Editing a nanobody against cysteine dioxygenase type I

Target, an actinomycete cysteine dioxygenase type I (possibly one domain of it): MSITFTHRRGIRPVTGLAALARRYAENLSIAPHFNAESRWYARIGGDSTHEAWLLTWLPGQATDLHDHGGSAGAFLVGGGVLTEQVVRRGATLVDTAFVEGQVRSFGRRHVHRIVNSGTAPAISLHVYAPALREMTRYRVDDGGLRVAAVETAGVDW

Starting nanobody: EVQLVESGGGLVEAGGSLRLSCVASGLPSSKYVMAWFRQVPGQEREFVSHISLFIDFTYYADSVKGRFTISRDNAKNAMYLQMNELKPDDTAVYYCAAHDVSSRNWRSVEKQAFWGQGTQVTVSS

The two are predicted to dock like this:
């Protein structure tokens, strides 16, 4: 399966990413694995315009607070429940739960943390356009959002 | 009224196979996820298998992984459990159950909103 993004110069619509995630989910051919030590993830597809990943989340597994290096994206919850945390004014985190079948799309500067805060496993499918090249990890302190690390595709994942 | 009706239980020799069915009626299909549980004599009800609504991700208790296969037919509002390589330890009443999609604890007996009546599976040695 592939998707063609139609774009004018300097504009990249994000409306196709939710549909793209659903298409990958409909055509998924690998079985998920679960890893007690860390989230499990596997690249499941992509081309010159995007990439797609399957992730699993045992209870308590989470990302750091991070961005996507200028890529827009979407994630679909394929099983269980995941919580997305988004930073608002004054470094306040706002939680939103996503249940299976729901898709969250986001723009090029989105910063979030994802966690499985329940007691049962969860599974999600993520797409990014363009493919991830870089992610900045953040921490929150008294002064707001601070860079903790910058991670690079092919080096850190 | 929501009803979950199991069928397909019976007596089978060790190493044999059975296929259980659960047909749902009145169940809001986009809000509830169906699963199989079982109760071994003298024990509490335990999780067996789960299948997601929108992605056919299946999850199995370790004791049945590799031998049991869960599936569904949305057109019939039905869920199935193909049980192969049955062992005497698989002897139990098997229950169809359903939980809210928002449940973070979907393996928990307490979080199931609806239960079927159960179907007996007996595996002889």
């Amino acid at each position: 399966m592939s998707i063609t993004f139609t774009h004018r110069r300097g504009i990249r619509p994000v409306t196709g990413l939710a549909a793209l995630a659903r298409r990958y989910a409909e055509n998924l051919s690998i079985a998920p694995h679960f890893n007690a030590e860390s989230r499990w993830y596997a690249r499941i597809g992509g081309d010159s315009t995007h990439e797609a990943w399957l992730l699993t989340w045992l209870p308590g597994q989470a990302t750091d607070l991070h961005d996507h290096g200028g890529s827009a994206g979407a994630f679909l919850v394929g099983g269980g429940v995941l919580t997305e945390q988004v930073v608002r004014r004054g470094a306040t985190l706002v939680d939103t739960a996503f249940v299976e079948g729901q898709v969250r799309s986001f723009g090029r500067r989105h910063v979030h943390r994802i966690v499985n805060s329940g007691t049962a496993p969860a599974i999600s499918l993520h797409v990014y356009a363009p493919a991830l090249r870089e992610m900045t990890r953040y921490r929150v302190d008294d002064g707001g959002l601070r860079v903790a690390a910058v991670e690079t595709a092919g080096v850190d994942w | 009224e929501v009803q979950l009706v199991e069928s397909g239980g019976g007596l089978v020799e060790a190493g044999g196979s059975l296929r259980l069915s659960c047909v749902a009626s009145g169940l809001p299909s986009s809000k509830y996820v169906m699963a199989w549980f079982r109760q071994v004599p003298g024990q509490e009800r335990e999780f067996v298998s789960h299948i997601s609504l929108f992605i056919d991700f299946t999850y199995y208790a370790d004791s049945v992984k590799g031998r049991f296969t869960i599936s569904r037919d949305n057109a019939k509002n039905a869920m199935y459990l193909q049980m192969n390589e049955l062992k005497p330890d698989d002897t139990a009443v098997y229950y169809c159950a359903a939980h809210d999609v928002s449940s973070r604890n979907w393996r928990s007996v307490e979080k199931q909103a609806f239960w079927g009546q159960g179907t007996q599976v007996t595996v002889s040695s």

Residues were numbered sequentially along each chain, not by an antibody scheme. The nanobody's CDR2 (positions 52 to 59) lay over the target's Gly78, Glu100 and Gly101 and a nonpolar patch including Ala25, Phe34 and Ile123. Its CDR3 (101 to 107) ran along the target's loop from Gly118 to Pro121, beside strand residue Val81. Every structure and outcome here came from computation, with nothing measured in an assay. Each mutant was built on the best design so far, the working design, and compared with it.

The first mutant was p.Ile55Trp/p.Asn105Phe. Ile55 had packed against target Ala25 and Gly78, and Asn105 had hydrogen-bonded to target Thr119. Against the working design, the predicted advantage lay heavily with the unedited nanobody. The mutant had no reliable pose. Crowding by tryptophan or the loss of asparagine's polar amide could each have been responsible.

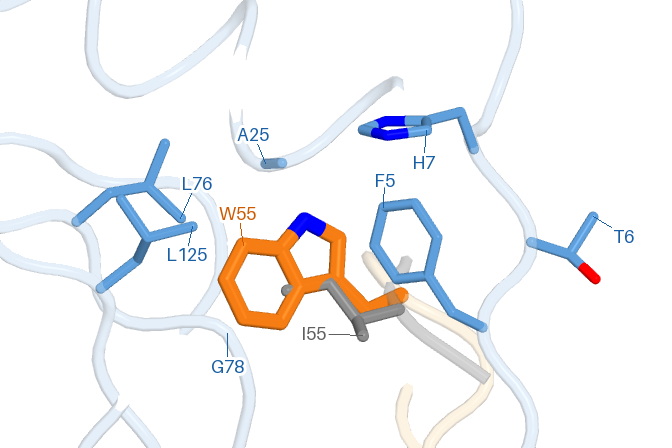
Edit p.Ile55Trp near target Ala25, Leu76 and Gly78, with the old side chain gray, the new one orange and target residues blue. These views use one predicted model apiece and draw its polar contacts as dashes; the text follows the consensus of the predictions, so the two can differ.

In p.Arg104Pro/p.Arg107Leu, both CDR3 arginines were replaced. Arg104 had touched target Val81 and Gly118, hydrogen-bonded to Thr83 and Ser117, and paired backbones with Thr119 and Ala120. Arg107 had bonded to the target's Thr119 backbone. The pair was judged likely to benefit binding. Pro104 gave up the Thr83 and Ser117 bonds but kept the rest, while Leu107 packed on target Ala120 and Pro121. A stiffer loop and added nonpolar contact may have outweighed the lost bonds. This became the working design.

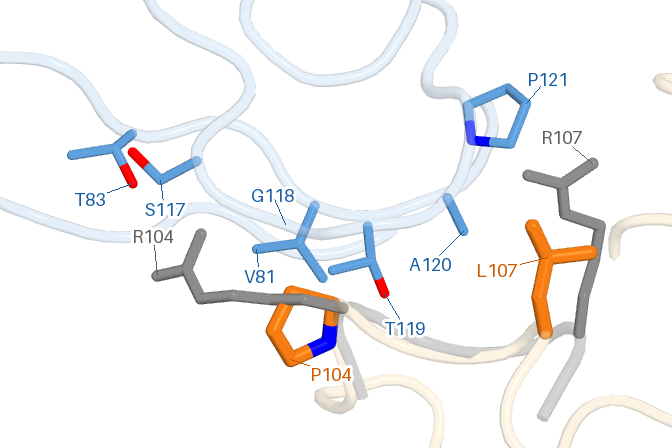
Edits p.Arg104Pro/p.Arg107Leu by target Val81, Thr83 and Ser117 to Pro121.

Next came p.Ser103Lys/p.Pro104Lys. Ser103 had only grazed target Val81, while Pro104 had rested on it and held the backbone pairing. This mutant probably bound much worse. Lys103 added no real contact, and Lys104 reached target Ser117 but lost the pairing with Thr119 and Ala120. A flexible side-chain bond seemed a poor substitute for aligned backbones.

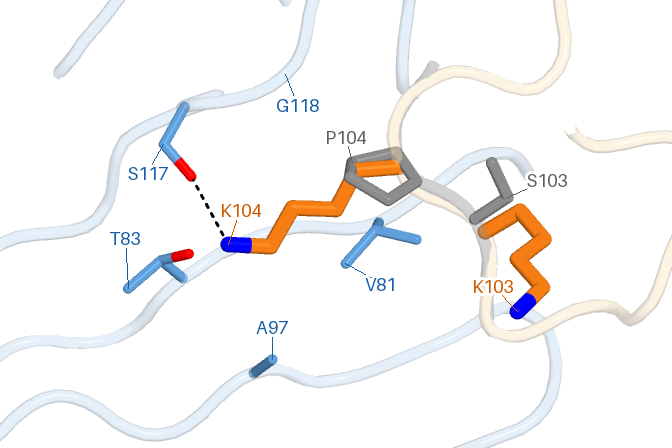
Edits p.Ser103Lys/p.Pro104Lys near target Val81, Thr83, Ser117 and Gly118.

With p.Val101Thr/p.Pro104Gly, the residues replaced were Val101, by then packed on target Glu100, and the proline on target Val81 and Gly118. The nanobody was expected to grip more loosely than the working design. Thr101 kept its contact, but Gly104 hardly met the target, and Asn105 lost part of its hold on target Thr119. Glycine, flexible and without a side chain, probably let the loop slacken.

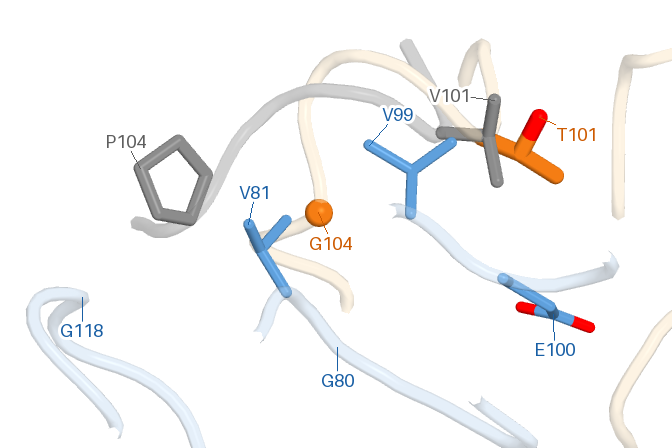
Edits p.Val101Thr/p.Pro104Gly near target Val81, Val99, Glu100 and Gly118.

Mutant p.Phe57Arg/p.Leu107Phe altered both loops. Phe57 had lain against target Phe34 and Ile123, and Leu107 against target Ala120 and Pro121. Predicted binding was far worse than the working design's. No dependable pose emerged. A charge on the nonpolar patch was a plausible cause, though the larger ring at 107 could have contributed.

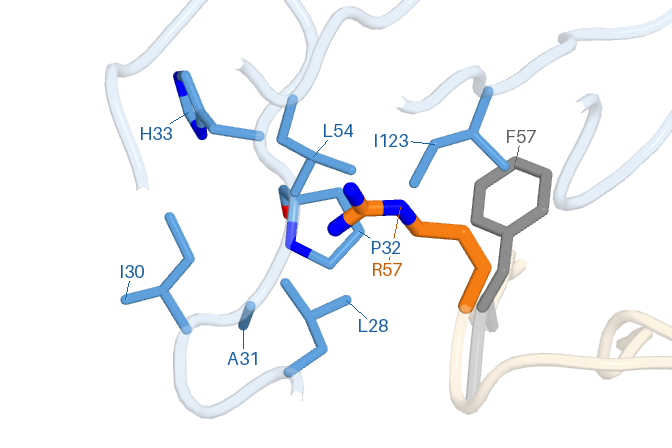
Edit p.Phe57Arg, overlaid on the working design's pose, near target Leu28, Pro32 and Ile123.

For p.Leu53Tyr/p.Ile55His, Leu53 had packed on target Glu100 and bonded to it through its own backbone, and Ile55 had covered target Ala25 and Gly78. The comparison favored the working design by a wide computed margin. Tyr53 retained only the backbone bond and His55 only the Ala25 contact, and Pro104 also lost contacts. The flat, more polar rings apparently fitted less well than the aliphatic chains.

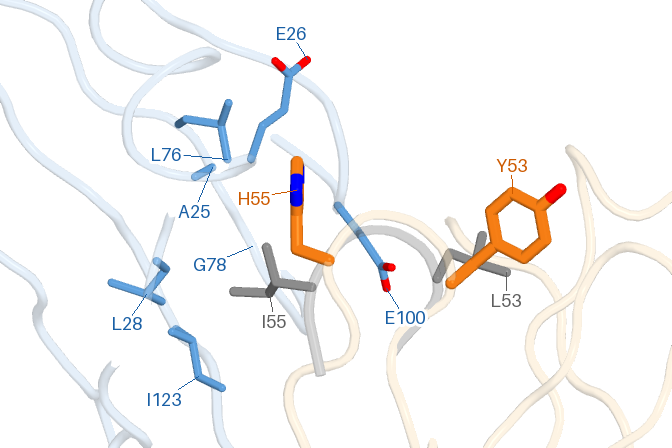
Edits p.Leu53Tyr/p.Ile55His near target Ala25, Leu28, Gly78 and Glu100.

Then p.Ile55Thr/p.Pro104Trp replaced the isoleucine on target Ala25 and Gly78 and the proline on target Val81. These edits were predicted to be strongly detrimental. The mutant could not be placed with confidence. Threonine offered less nonpolar surface, and tryptophan may have disturbed the backbone pairing, but the effects could not be separated.

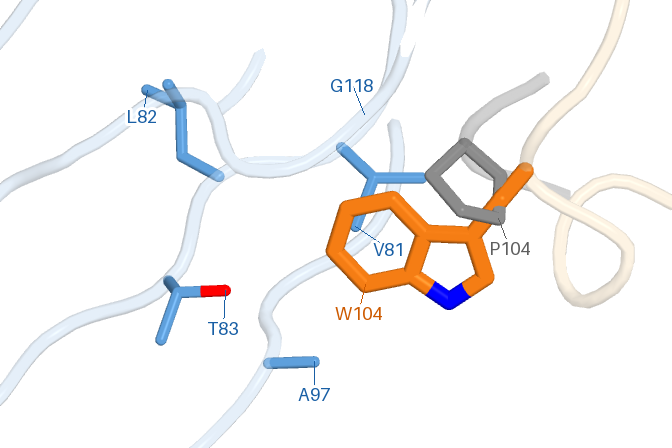
Edit p.Pro104Trp, overlaid on the working design's pose, near target Val81, Thr83 and Gly118.

In p.Pro104Leu/p.Leu107Gly, the outgoing proline had paired with target Thr119 and Ala120, and the outgoing leucine had covered target Ala120 and Pro121. The mutant most likely bound far worse. Leu104 kept Val81 and the Ala120 bond but lost Gly118 and Thr119, and Gly107 merely brushed Ala120. Both edits thinned contact with the same target loop, which probably explained the drop.

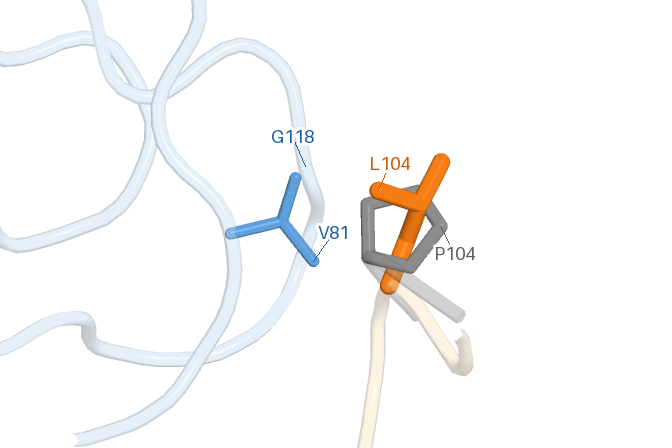
Edit p.Pro104Leu beside target Val81 and Gly118.

The edits p.Leu53Arg/p.Phe54Val fell on neighbors that had both packed on target Glu100 and bonded to it through their backbones, with Phe54 also touching target Gly101. The edited nanobody was predicted to hold the target more tightly. Both backbone bonds survived, and Arg53 formed a salt bridge with Glu100. Val54 gave up Gly101, while Ile55 gained target Leu28. Charge pairing, a better fit of the smaller valine, or both may have helped. The pair was carried forward.

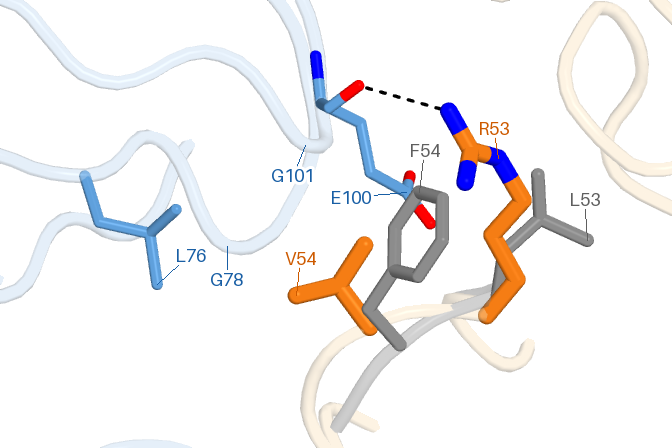
Edits p.Leu53Arg/p.Phe54Val near target Gly78, Glu100 and Gly101.

Mutant p.Phe57Val/p.Asn105Phe replaced the ring on target Phe34, Gly79 and Ile123 and the amide bonded to target Thr119. Modelled binding fell far below that of the working design. There was no trustworthy pose to inspect. Valine was perhaps too small to span the patch, and phenylalanine could not supply asparagine's side-chain hydrogen bonds.

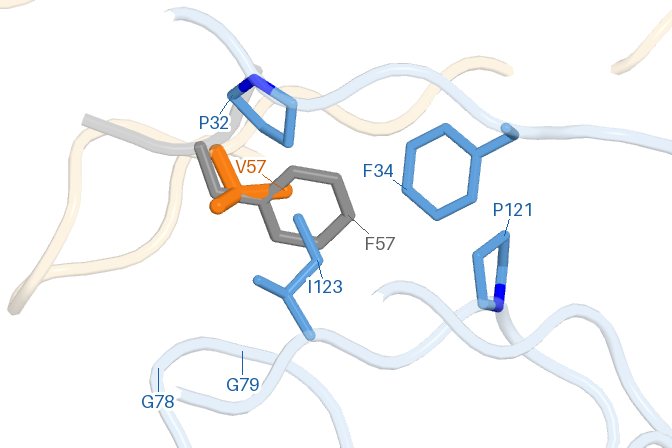
Edit p.Phe57Val near target Pro32, Phe34, Gly79 and Ile123.

Next, p.Tyr59Leu/p.Trp106Tyr changed two aromatics. Tyr59 had packed on target Phe34 and Pro121. Trp106 had packed on target Ala120 and Pro121 and bonded to the latter's backbone. Set against the working design, the mutant had the predicted advantage. Both new residues preserved those contacts, Tyr106 added target Gly80, and Phe57 gained target Ala122. Smaller side chains around Pro121 may have let the loops settle closer. This became the working design.

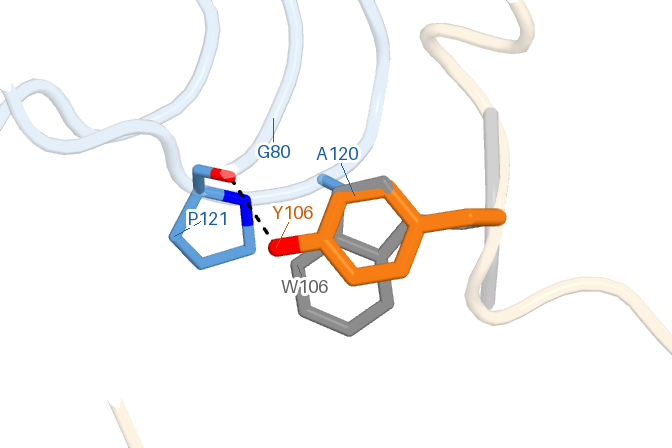
Edit p.Trp106Tyr by target Gly80, Ala120 and Pro121.

Two lysines entered with p.Phe57Lys/p.Asn105Lys. Phe57 had by then spanned target Phe34, Gly79 and Pro121 to Ile123, and Asn105 still held target Thr119. The edits were expected to harm binding severely. The prediction yielded no convincing pose. Long charged chains presumably reproduced neither the ring's broad packing nor the amide's short-range bonds.

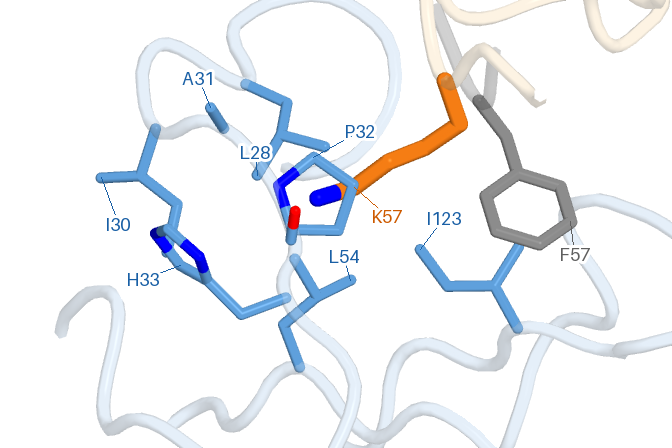
Edit p.Phe57Lys, overlaid on the working design's pose, near target Leu28, Pro32 and Ile123.

In p.Ser52Asp/p.Tyr106Lys, Ser52 had hydrogen-bonded to the backbone of target Gly78, and Tyr106 had sat on target Gly80, Ala120 and Pro121. This mutant bound much worse, by prediction. It adopted a different pose, with Asp52 against target Phe34 and Lys106 just skimming target Ile30. Charges at two closely packed positions may have made the original arrangement unfavorable.

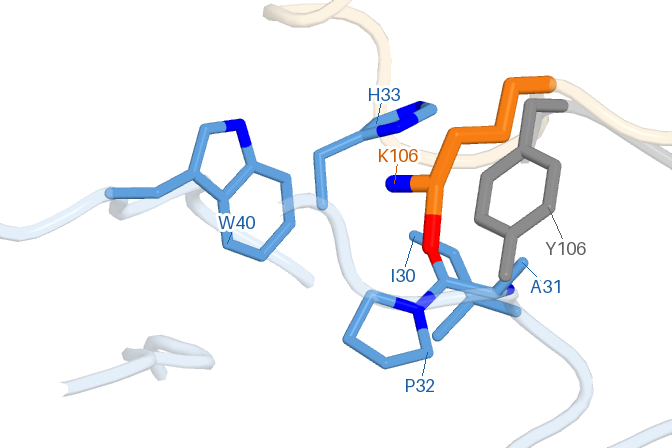
Edit p.Tyr106Lys, with the working design overlaid on the mutant's pose, near target Ile30, Pro32 and Trp40.

Mutant p.Ser52Tyr/p.Leu59Pro replaced the serine bonded to target Gly78 and the leucine on target Phe34 and Pro121. Its computed grip was far looser than the working design's. Tyr52 packed on target Gly79, Glu100 and Ile123 but lost the Gly78 bond, and Pro59 made no lasting contact. Arg53 gained contacts, yet Ile55 left target Ala25 and Leu28, suggesting that the bulky ring or the proline had displaced CDR2.

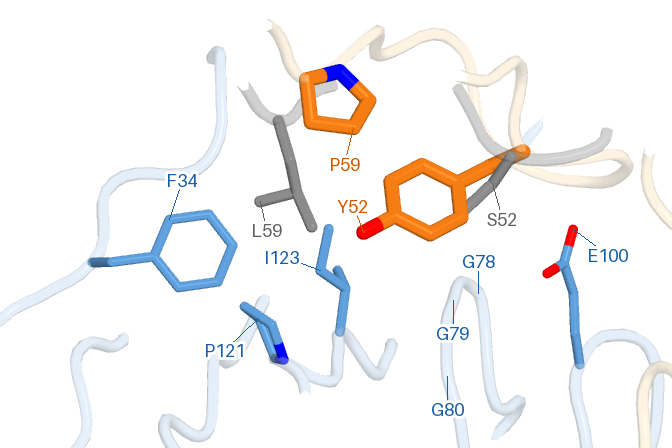
Edits p.Ser52Tyr/p.Leu59Pro near target Phe34, Gly78, Glu100 and Ile123.

With p.Leu59Phe/p.Tyr106Ser, both outgoing residues had touched target Pro121, and Tyr106 had also bonded to its backbone. Predicted binding was much poorer than the working design's. Phe59 kept the leucine's contacts, whereas Ser106 scarcely reached target Ala120, and Ile55 lost target Leu28. Removal of the ring at 106 was the likelier cause.

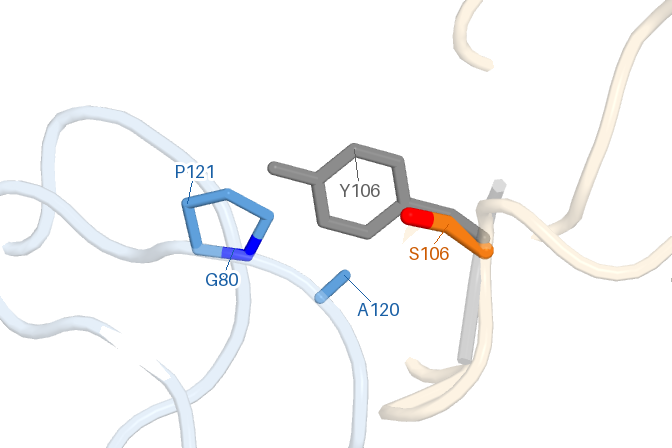
Edit p.Tyr106Ser near target Gly80, Ala120 and Pro121.

For p.Val54Gly/p.Leu59Lys, Val54 had packed on and bonded to target Glu100, and Leu59 had lain on target Phe34 and Pro121. The working design came out far ahead in predicted binding. The mutant's placement was too uncertain to read. Glycine may have loosened CDR2, while lysine brought charge to a nonpolar surface.

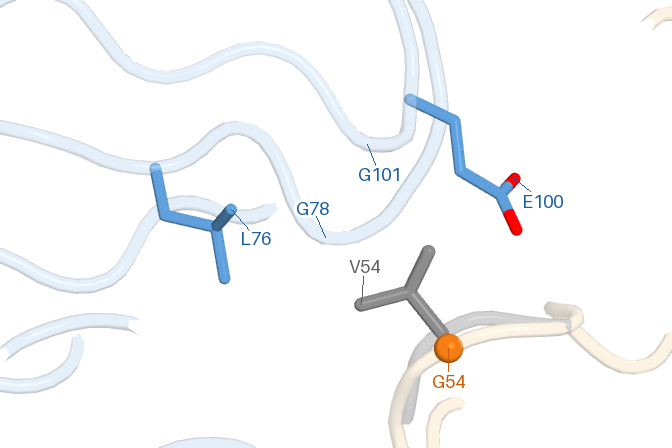
Edit p.Val54Gly, overlaid on the working design's pose, near target Gly78, Glu100 and Gly101.

The edits p.Leu59Ile/p.Tyr106His again replaced the leucine on target Phe34 and Pro121 and the tyrosine on target Gly80, Ala120 and Pro121. They were judged likely to weaken binding. Ile59 kept only Pro121, His106 kept only Ala120, and Ser52 lost its bond to target Gly78. Earlier branching at 59 and a shorter ring at 106 seemed to cost reach.

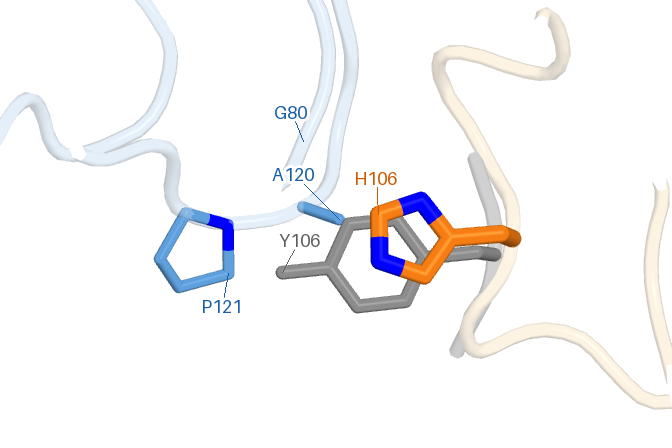
Edit p.Tyr106His near target Gly80, Ala120 and Pro121.

In p.Ser52Trp/p.Leu59Pro, the serine had bonded to target Gly78 and the leucine had packed on target Phe34 and Pro121. The mutant probably bound far worse. Trp52 touched target Gly79, Glu100, Ala122 and Ile123 without the Gly78 bond, Pro59 again lacked steady contact, and Ile55 lost target Ala25, Leu28 and Ile123. New packing at 52 apparently could not offset the losses along CDR2.

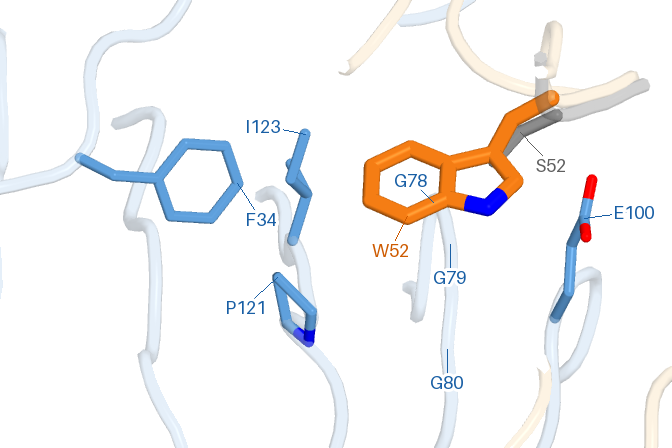
Edit p.Ser52Trp near target Gly78, Gly79, Glu100 and Ile123.

The best design overall carried p.Leu53Arg/p.Phe54Val/p.Tyr59Leu/p.Arg104Pro/p.Trp106Tyr/p.Arg107Leu. It had a confidently modelled interface and was predicted to bind far better than the start.

Final nanobody: EVQLVESGGGLVEAGGSLRLSCVASGLPSSKYVMAWFRQVPGQEREFVSHISRVIDFTLYADSVKGRFTISRDNAKNAMYLQMNELKPDDTAVYYCAAHDVSSPNYLSVEKQAFWGQGTQVTVSS

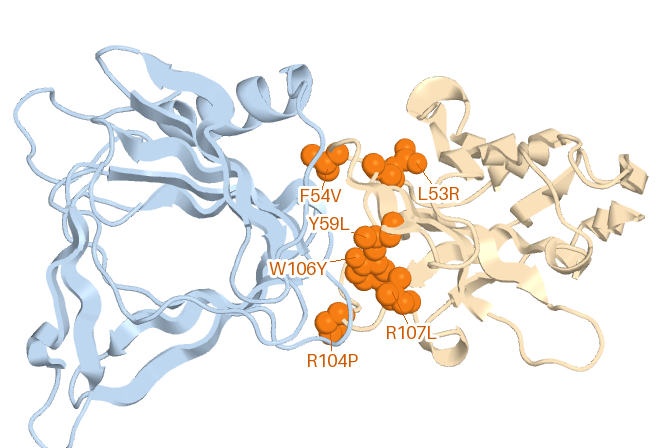
The whole final complex, with the target pale blue, the nanobody pale orange and side chains that differ from the start as orange spheres.

Because edits always came in pairs, preferences at single positions remained inferences. In CDR2, the predictions favored a small hydrogen-bonding serine at 52 for target Gly78, and nonpolar Ile55, Phe57 and Leu59 across the target's Ala25, Leu28, Phe34, Pro121 and Ile123. Arg53 and Val54 held target Glu100 through their backbones, although the salt bridge was absent from the final model. In CDR3, they favored Pro104 with its backbone paired to target Thr119 and Ala120, a polar Asn105 for Thr119, a tyrosine ring at 106 over target Gly80 and Pro121, and nonpolar Leu107 on Ala120. They disfavored mutants with bulk at 52, charge at 52, 57, 59 or 106, proline at 59, or glycine at 54, 104 or 107, as well as every tested replacement of Ile55, Phe57, Pro104 and Asn105.